Scientist: A proline near the start of a helix sits at the centre of this site. The target is a DUF3253 domain-containing protein from Alphaproteobacteria: MTETPETELTGPDPIEDIILALVAAAPENRSISPADVAKAVDPERFNRKFGHVRQAAIRLAKAGKVTILRKGKPVEDPEAFKGVWRIGRA

The starting binder is a nanobody: EVQLVESGGGLVQPGGSLRLSCAASGFTVSSYLMSWVRQAPGKGLEWIGRIYTLGFTRYNPSLKSLVTISRDNSKNTLYLQMNSLRAEDTATYYCARTDILTNRADYWGQGTTVTVSS

Predicted complex (target, then binder):
């Protein structure tokens, strides 16, 4: 077996799926942190996963599927925010 | 050394049920994204579903009413339960360890063949 399936054959992007699952499981008025997602991806080496988590969150926010939050408020530009951030329902 | 060995295939009547097993060695199944894929004769690969490290599952929408993925961490084994089998479910079934960052399988088993026929 030398050919590996792409996203359509292996399902949707796994990090995006984890973000959506964690957001859906959170209490209605709560957000999740990037650390929550990174630990779900790889609990032993989660520090190496924050870049992947950030990019997945950006893709979902641009698609209207989640909200990127700073200080409880949606960011104006999901691609141009700095500092501590969280992920909430859309 | 990482190995995946599928078993439990065979001949089954239409409408029947079958549970496939995937015994893993060289790694802990609960620490990785694990997937099931099948290939019907003369066809391409078809993704069935996966189980995440946290235990939640995701299925191909066309198959989700027919299949259930589970694992037994004490046996380091992944399972695929199939119900209401039809002739079109005849295929070789593979388990795979999927790299969560690339969404690609980095290890595959050799497969187990399921034949659904009267």
């Amino acid at each position: 077996m030398t050919e590996t399936p792409e996203t359509e054959l292996t399902g949707p992007d796994p990090i995006e799926d984890i973000i959506l699952a964690l957001v859906a499981a959170a209490p209605e008025n709560r957000s999740i942190s990037p650390a929550d997602v990174a630990k779900a991806v790889d609990p032993e080496r989660f520090n190496r996963k924050f870049g992947h988590v950030r990019q997945a969150a950006i893709r979902l926010a641009k698609a209207g599927k989640v909200t990127i939050l700073r200080k409880g408020k949606p960011v104006e530009d999901p691609e141009a925010f700095k500092g501590v951030w969280r992920i909430g329902r859309a | 050394e990482v190995q995946l060995v599928e078993s439990g295939g065979g001949l089954v009547q239409p409408g029947g049920s079958l549970r496939l097993s995937c015994a893993a060695s060289g790694f802990t199944v609960s620490s990785y994204l694990m997937s099931w894929v099948r290939q019907a004769p003369g066809k391409g690969l078809e993704w069935i579903g996966r189980i995440y490290t946290l235990g939640f599952t995701r299925y191909n929408p066309s198959l989700k009413s027919l299949v259930t993925i589970s694992r037994d961490n004490s046996k380091n084994t992944l399972y695929l339960q199939m119900n209401s089998l039809r002739a079109e479910d005849t295929a070789t079934y593979y388990c795979a360890r999927t790299d969560i960052l690339t969404n690609r399988a980095d290890y595959w088993g050799q497969g187990t063949t399921v034949t659904v026929s009267s």

How do they meet?

Colleague: Every structure and outcome here is a computed prediction, untested by experiment. Numbering runs sequentially along each chain, without an antibody scheme. That proline, target Pro14, is surrounded by the binder's three loops: Leu33 from CDR1, Arg50 and Tyr52 from CDR2, and Ile100 and Asn103 from CDR3.

Scientist: What comes of mutating the binder's tyrosine 52 to phenylalanine, leucine 54 to glycine and alanine 105 to phenylalanine?

Colleague: That variant is predicted to bind much more tightly and becomes the working design. Phe52 gives up a hydrogen bond to target Asp17, keeps Pro14 and Ile18, and adds Val41. Gly54 loses leucine's contact with target Ala40, while neighbouring Thr53 gains a hydrogen bond to target Asp42. In CDR3, Phe105 reaches target Thr10, where alanine had no steady partner. The credit cannot be divided here.

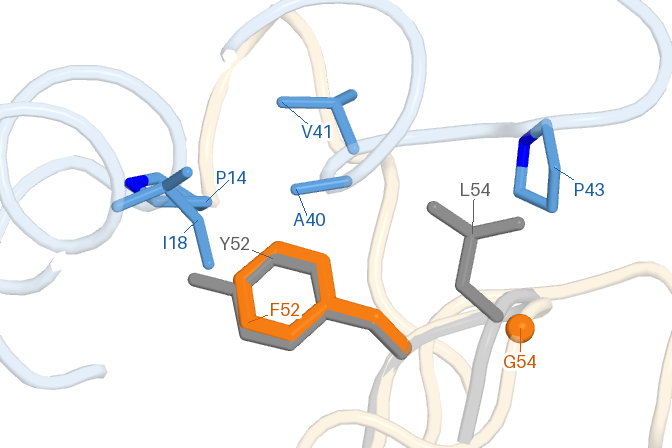
Tyrosine 52 to phenylalanine and leucine 54 to glycine, with old side chains gray, new ones orange, and target residues including Pro14 and Ala40 blue. The close-ups each come from a single predicted structure, whose polar contacts are dashed; a bond that most other predictions lack is treated as absent in the text.

Scientist: And leucine 33 to tyrosine, phenylalanine 52 to asparagine and isoleucine 100 to arginine?

Colleague: Predicted affinity is far lower, and the binder cannot be placed reliably. All three original side chains touch target Pro14, so more polar replacements probably spoil a hydrophobic cluster.

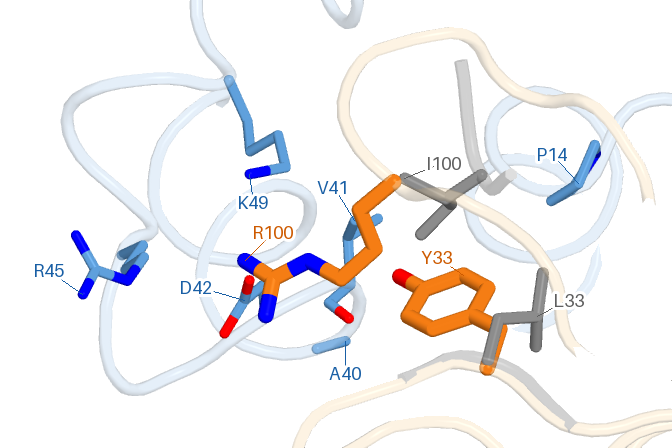
Isoleucine 100 to arginine and leucine 33 to tyrosine, overlaid on the earlier pose near target Pro14 and Val41.

Scientist: What about phenylalanine 52 to tyrosine, glycine 54 to isoleucine and phenylalanine 105 to alanine?

Colleague: Together they are predicted to be strongly deleterious. Tyr52 bonds to target Asp17 again and Ile54 meets target Leu22 and Ala40, but the binder shifts and the ring against target Thr10 is gone. This nearly rebuilds the starting design.

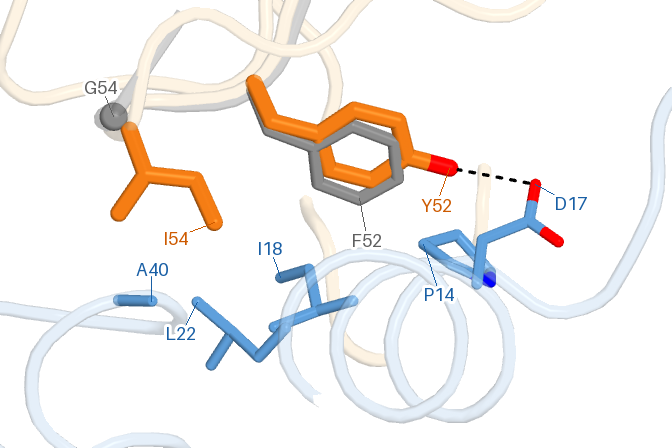
Phenylalanine 52 to tyrosine and glycine 54 to isoleucine, with target Asp17, Leu22 and Ala40.

Scientist: Threonine 53 to alanine, with isoleucine 100 to leucine?

Colleague: The pair is predicted to be beneficial and is carried forward. Position 53 loses its hydrogen bond to target Asp42, but the backbones of Ala53 and Gly54 now bond to that of target Val41. Leu100 keeps target Val41 and trades Pro14 for Ile15 and Lys49. Either a closer CDR2 or leucine's different branching could be responsible.

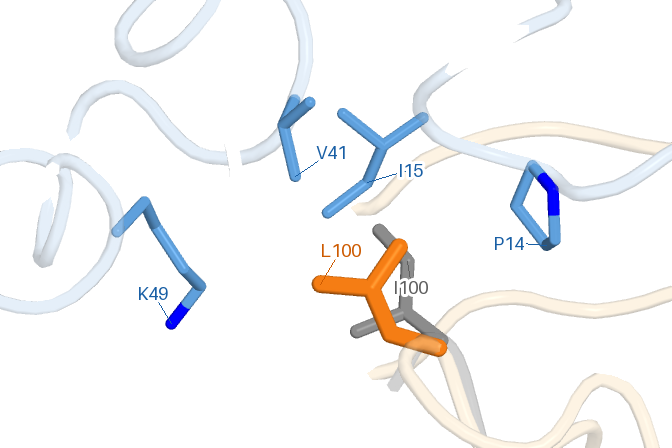
Isoleucine 100 to leucine, among target Pro14, Ile15, Val41 and Lys49.

Scientist: What does glycine 54 to isoleucine do alone?

Colleague: It is predicted to weaken binding greatly. The backbone bond to target Val41 gives way to a side-chain contact with Ala40, the binder moves, and its Phe52 loses Val41 too. Glycine apparently lets this loop approach the target more closely than a bulky residue can.

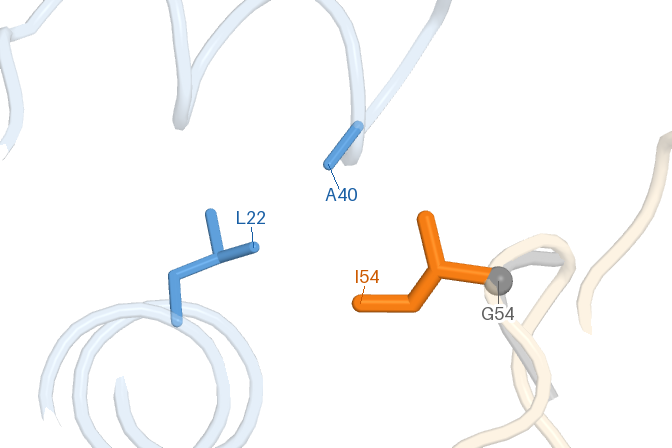
Glycine 54 to isoleucine, beside target Leu22 and Ala40.

Scientist: How about leucine 33 to tyrosine, arginine 50 to lysine and phenylalanine 105 to tryptophan?

Colleague: Predicted affinity falls sharply, with no dependable pose. In the working design, Arg50 bonds to the target backbone at Thr10 and Pro12 and forms a salt bridge with Asp17. Disturbing that network may be the cause, as may larger rings crowding target Pro14 and Thr10.

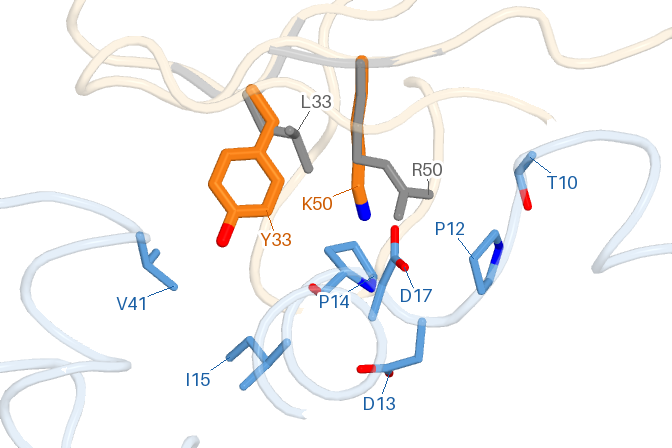
Arginine 50 to lysine and leucine 33 to tyrosine, overlaid on the earlier pose near target Pro12, Pro14 and Asp17.

Scientist: Alanine 53 to tryptophan, glycine 54 to tryptophan and, in CDR3, leucine 101 to tyrosine?

Colleague: This variant is predicted to bind far more weakly. Both backbone bonds to target Val41 disappear as the binder shifts and Trp54 settles against target Ile18. Position 101 moves from target His52 to Lys49. Two large rings probably cannot fit where CDR2 lay so close.

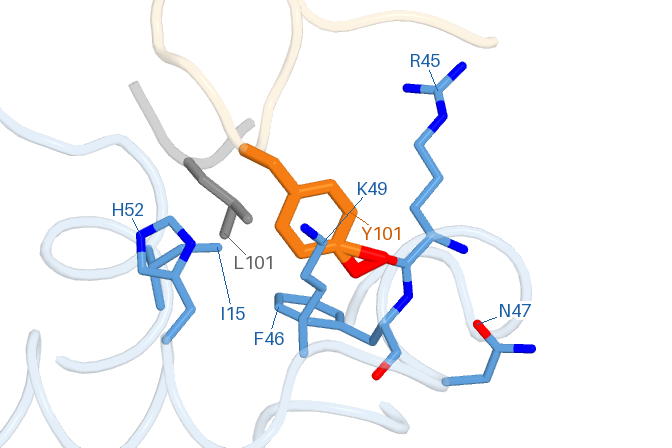
Leucine 101 to tyrosine, near target Lys49 and His52.

Scientist: What of arginine 50 to tyrosine, arginine 58 to asparagine and phenylalanine 105 to tryptophan?

Colleague: They are predicted to be highly deleterious, and no trustworthy complex emerges. Both CDR2 arginines pair with target Asp17, so removing their positive charges is a plausible cause, though the tryptophan may contribute.

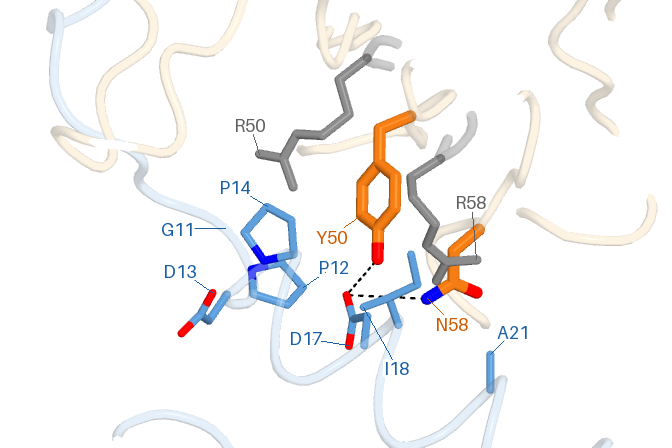
Arginine 50 to tyrosine and arginine 58 to asparagine, with target Pro12, Asp17 and Ala21.

Scientist: And serine 31 to asparagine in CDR1, with phenylalanine 52 to methionine?

Colleague: Predicted affinity is much lower. Ser31's backbone hydrogen bond to target Arg45 fades to a glancing contact, and binder Asn103 loses its bond to target Pro12. Met52 touches the same residues as phenylalanine, but a flexible chain may support the interface less well than a ring.

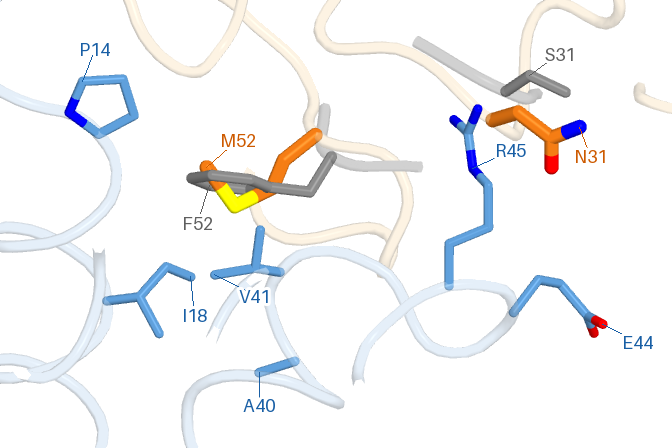
Phenylalanine 52 to methionine and serine 31 to asparagine, with target Pro14, Ile18 and Arg45.

Scientist: Phenylalanine 52 to leucine, by itself?

Colleague: Much weaker binding is predicted. Leucine keeps target Ile18 but loses Pro14 and Val41, and binder Asn103 again loses its bond to target Pro12. Hydrophobicity alone seems insufficient, with an aromatic ring better shaped to span this patch.

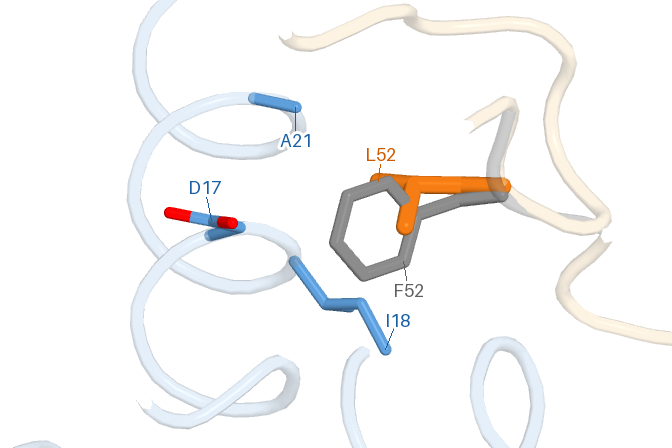
Phenylalanine 52 to leucine, near target Asp17, Ile18 and Ala21.

Scientist: What happens with arginine 50 to leucine?

Colleague: That single mutation is predicted to be severely deleterious, leaving the binder's placement uncertain. Leucine can supply neither the hydrogen bonds to the target backbone nor the charge facing Asp17, which suggests that Arg50 is an anchor.

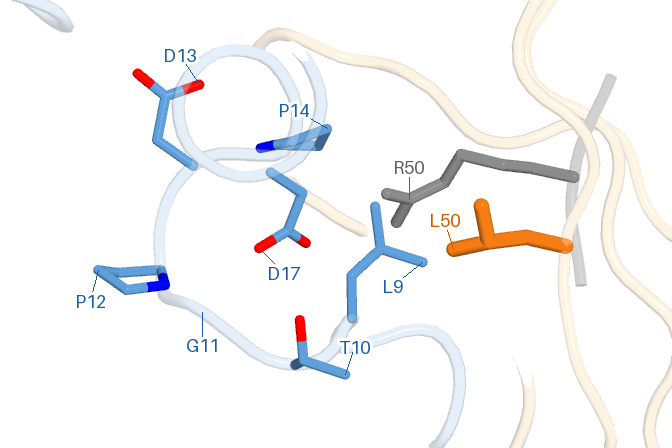
Arginine 50 to leucine, with target Thr10, Pro12 and Asp17.

Scientist: Phenylalanine 52 to tyrosine, together with leucine 101 to phenylalanine?

Colleague: The combination is predicted to be neutral, so the working design stays. Tyr52 keeps the ring's contacts and adds a hydrogen bond to the backbone of target Pro14. Phe101 retains target His52 and adds Ile15 and Lys49. The contacts do not explain why these additions bring no gain.

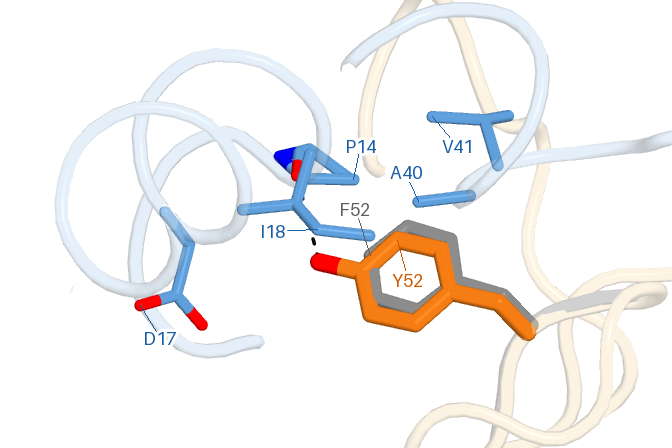
Phenylalanine 52 to tyrosine, among target Pro14, Ile18 and Val41.

Scientist: How do arginine 50 to lysine and leucine 101 to glutamate fare?

Colleague: Predicted affinity drops steeply. Lys50 keeps the bond to target Pro12 but loses those to Thr10 and Asp17, while Glu101 gains a hydrogen bond to target His52. Lysine's single amine probably cannot bridge partners as arginine's broad guanidinium group does, although glutamate may carry its own cost.

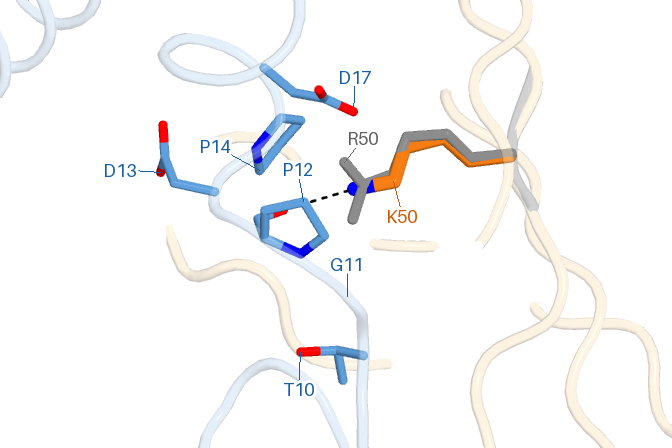
Arginine 50 to lysine, beside target Thr10, Pro12 and Asp17.

Scientist: And phenylalanine 52 to tyrosine alone?

Colleague: This variant is predicted to bind more tightly and becomes the working design. The ring still lies against target Pro14, Ile18 and Val41, and the added hydrogen bond to Pro14's backbone likely explains the gain. Binder Gly54 switches its backbone bond from target Val41 to Ala40. By comparison, Phe101 appears to cancel this benefit in the earlier pairing.

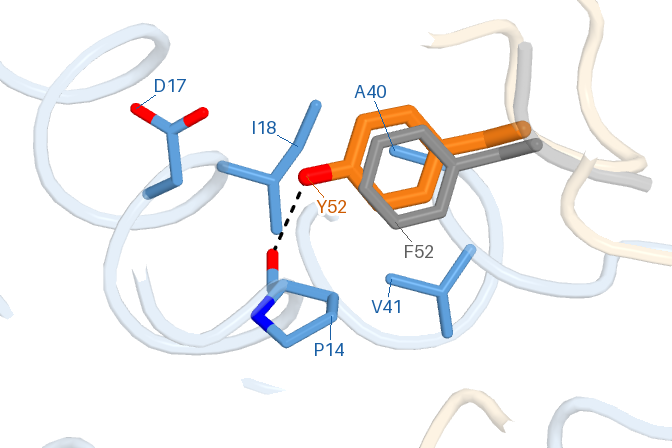
Phenylalanine 52 to tyrosine, with target Pro14, Ile18, Ala40 and Val41.

Scientist: What about alanine 53 to leucine?

Colleague: It is predicted to be deleterious. Alanine only grazes the target, whereas Leu53 rests against target Asp42 and makes a backbone bond with Val41. However, binder Tyr52, Gly54 and Leu100 lose their links to target Val41, Ala40 and Ile15 respectively. The local gain seems to cost more elsewhere.

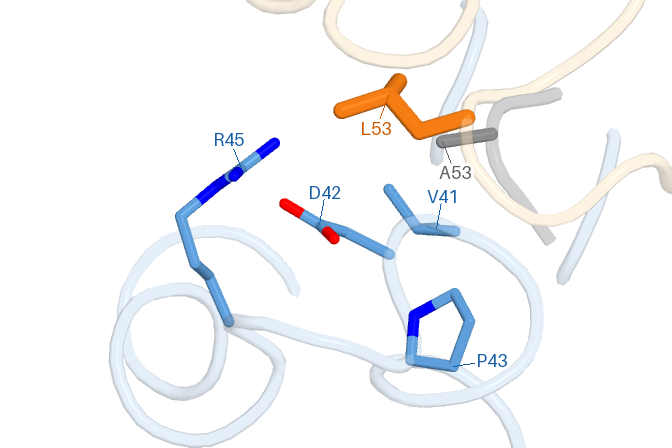
Alanine 53 to leucine, beside target Val41, Asp42 and Pro43.

Scientist: Glycine 54 to leucine, leucine 100 to valine and phenylalanine 105 to isoleucine?

Colleague: Binding is predicted to be far weaker. Leu54 touches target Ala40 without the backbone bond, the shorter Val100 exchanges target Ile15 and Lys49 for Pro14, and Ile105 keeps target Thr10. Binder Tyr52 bonds to target Asp17, as it does at the start. Bulk at 54 is a likely culprit, given isoleucine's effect there, but it is not isolated here.

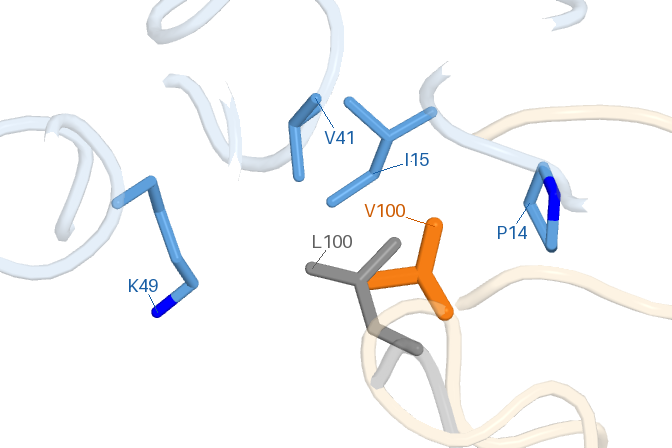
Leucine 100 to valine, among target Pro14, Ile15, Val41 and Lys49.

Scientist: Within CDR3, what of leucine 100 to phenylalanine, leucine 101 to threonine and phenylalanine 105 to glutamine?

Colleague: Predicted affinity is lower. Phe100 trades target Val41 for His52, which Thr101 also touches, and Gln105 only brushes target Thr10. Binder Gly54 loses its bond to target Ala40. Poorer hydrophobic packing may be responsible, though no single mutation can be blamed.

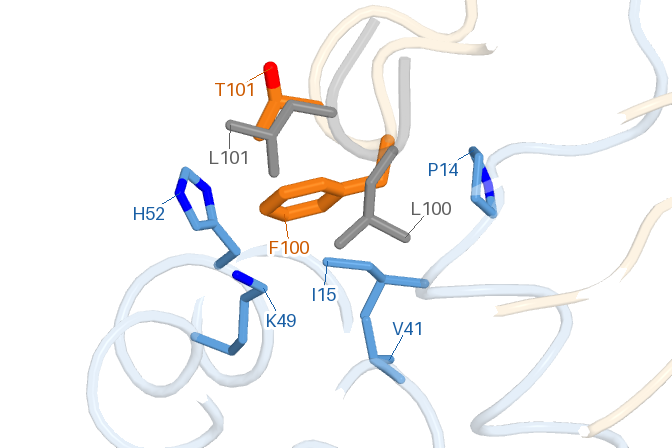
Leucine 100 to phenylalanine and leucine 101 to threonine, with target Ile15, Lys49 and His52.

Scientist: Alanine 53 to glutamine, arginine 58 to aspartate and asparagine 103 to serine?

Colleague: The set is predicted to be strongly deleterious, and gives no reliable arrangement. Asp58 would put a negative charge where arginine paired with target Asp17. Serine may also be too short to reproduce Asn103's hydrogen bonds to target Thr10, Gly11 and Pro12.

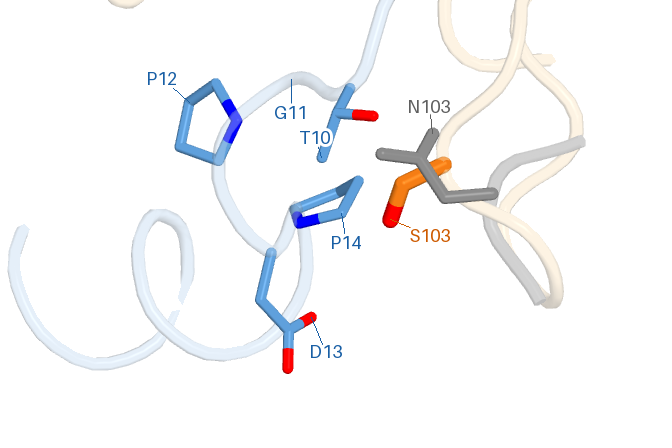
Asparagine 103 to serine, beside target Thr10, Gly11 and Pro12.

Scientist: And alanine 53 to lysine?

Colleague: That variant is predicted to bind more weakly. In place of alanine's faint contacts, lysine forms a salt bridge with target Asp42, but binder Tyr52, Gly54 and Phe56 lose their links to target Val41, Ala40 and Leu22 respectively. As with leucine, a larger side chain seems to unsettle its neighbours.

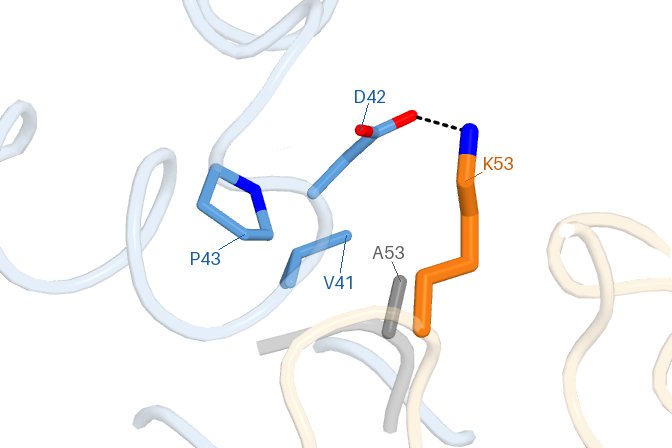
Alanine 53 to lysine, near target Val41, Asp42 and Pro43.

Scientist: Which design is best overall?

Colleague: The one carrying threonine 53 to alanine, leucine 54 to glycine, isoleucine 100 to leucine and alanine 105 to phenylalanine, with Tyr52 restored. Its interface is confidently modelled, and its predicted affinity is far higher than the starting design's. Its sequence is: EVQLVESGGGLVQPGGSLRLSCAASGFTVSSYLMSWVRQAPGKGLEWIGRIYAGGFTRYNPSLKSLVTISRDNSKNTLYLQMNSLRAEDTATYYCARTDLLTNRFDYWGQGTTVTVSS

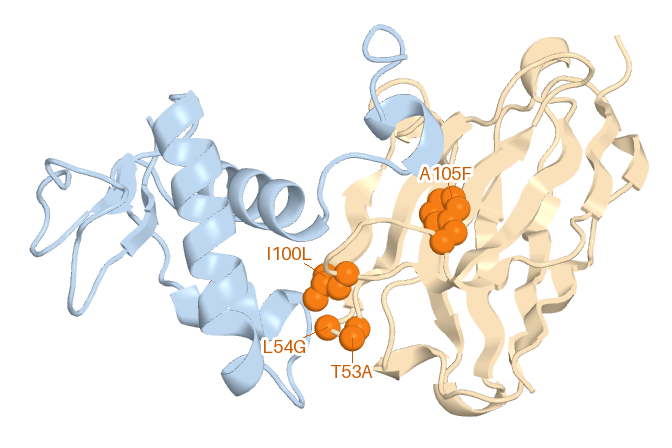
The final complex, with the target pale blue, the binder pale orange and side chains that differ from the start as orange spheres.

Scientist: So what does this target want from a binder?

Colleague: The predictions favor a hydrophobic core with precise polar contacts alongside. Binder position 52 needs an aromatic ring across target Pro14, Ile18 and Val41, preferably tyrosine when it can bond to Pro14's backbone. Position 50 needs arginine, linking the target backbone at Thr10 and Pro12 with Asp17. Small residues at binder positions 53 and 54, alanine and glycine, appear to let the two backbones meet.

The favored design also sets Leu33 against target Pro14, Arg58 against Asp17, Leu100 against Ile15 and Val41, Leu101 against His52, and Asn103 and Phe105 against Thr10, though the evidence for these comes from combined mutations. The predictions argue against replacing Arg50, removing the ring at 52, or adding bulk at 53 or 54, even when the larger side chain makes a new contact of its own.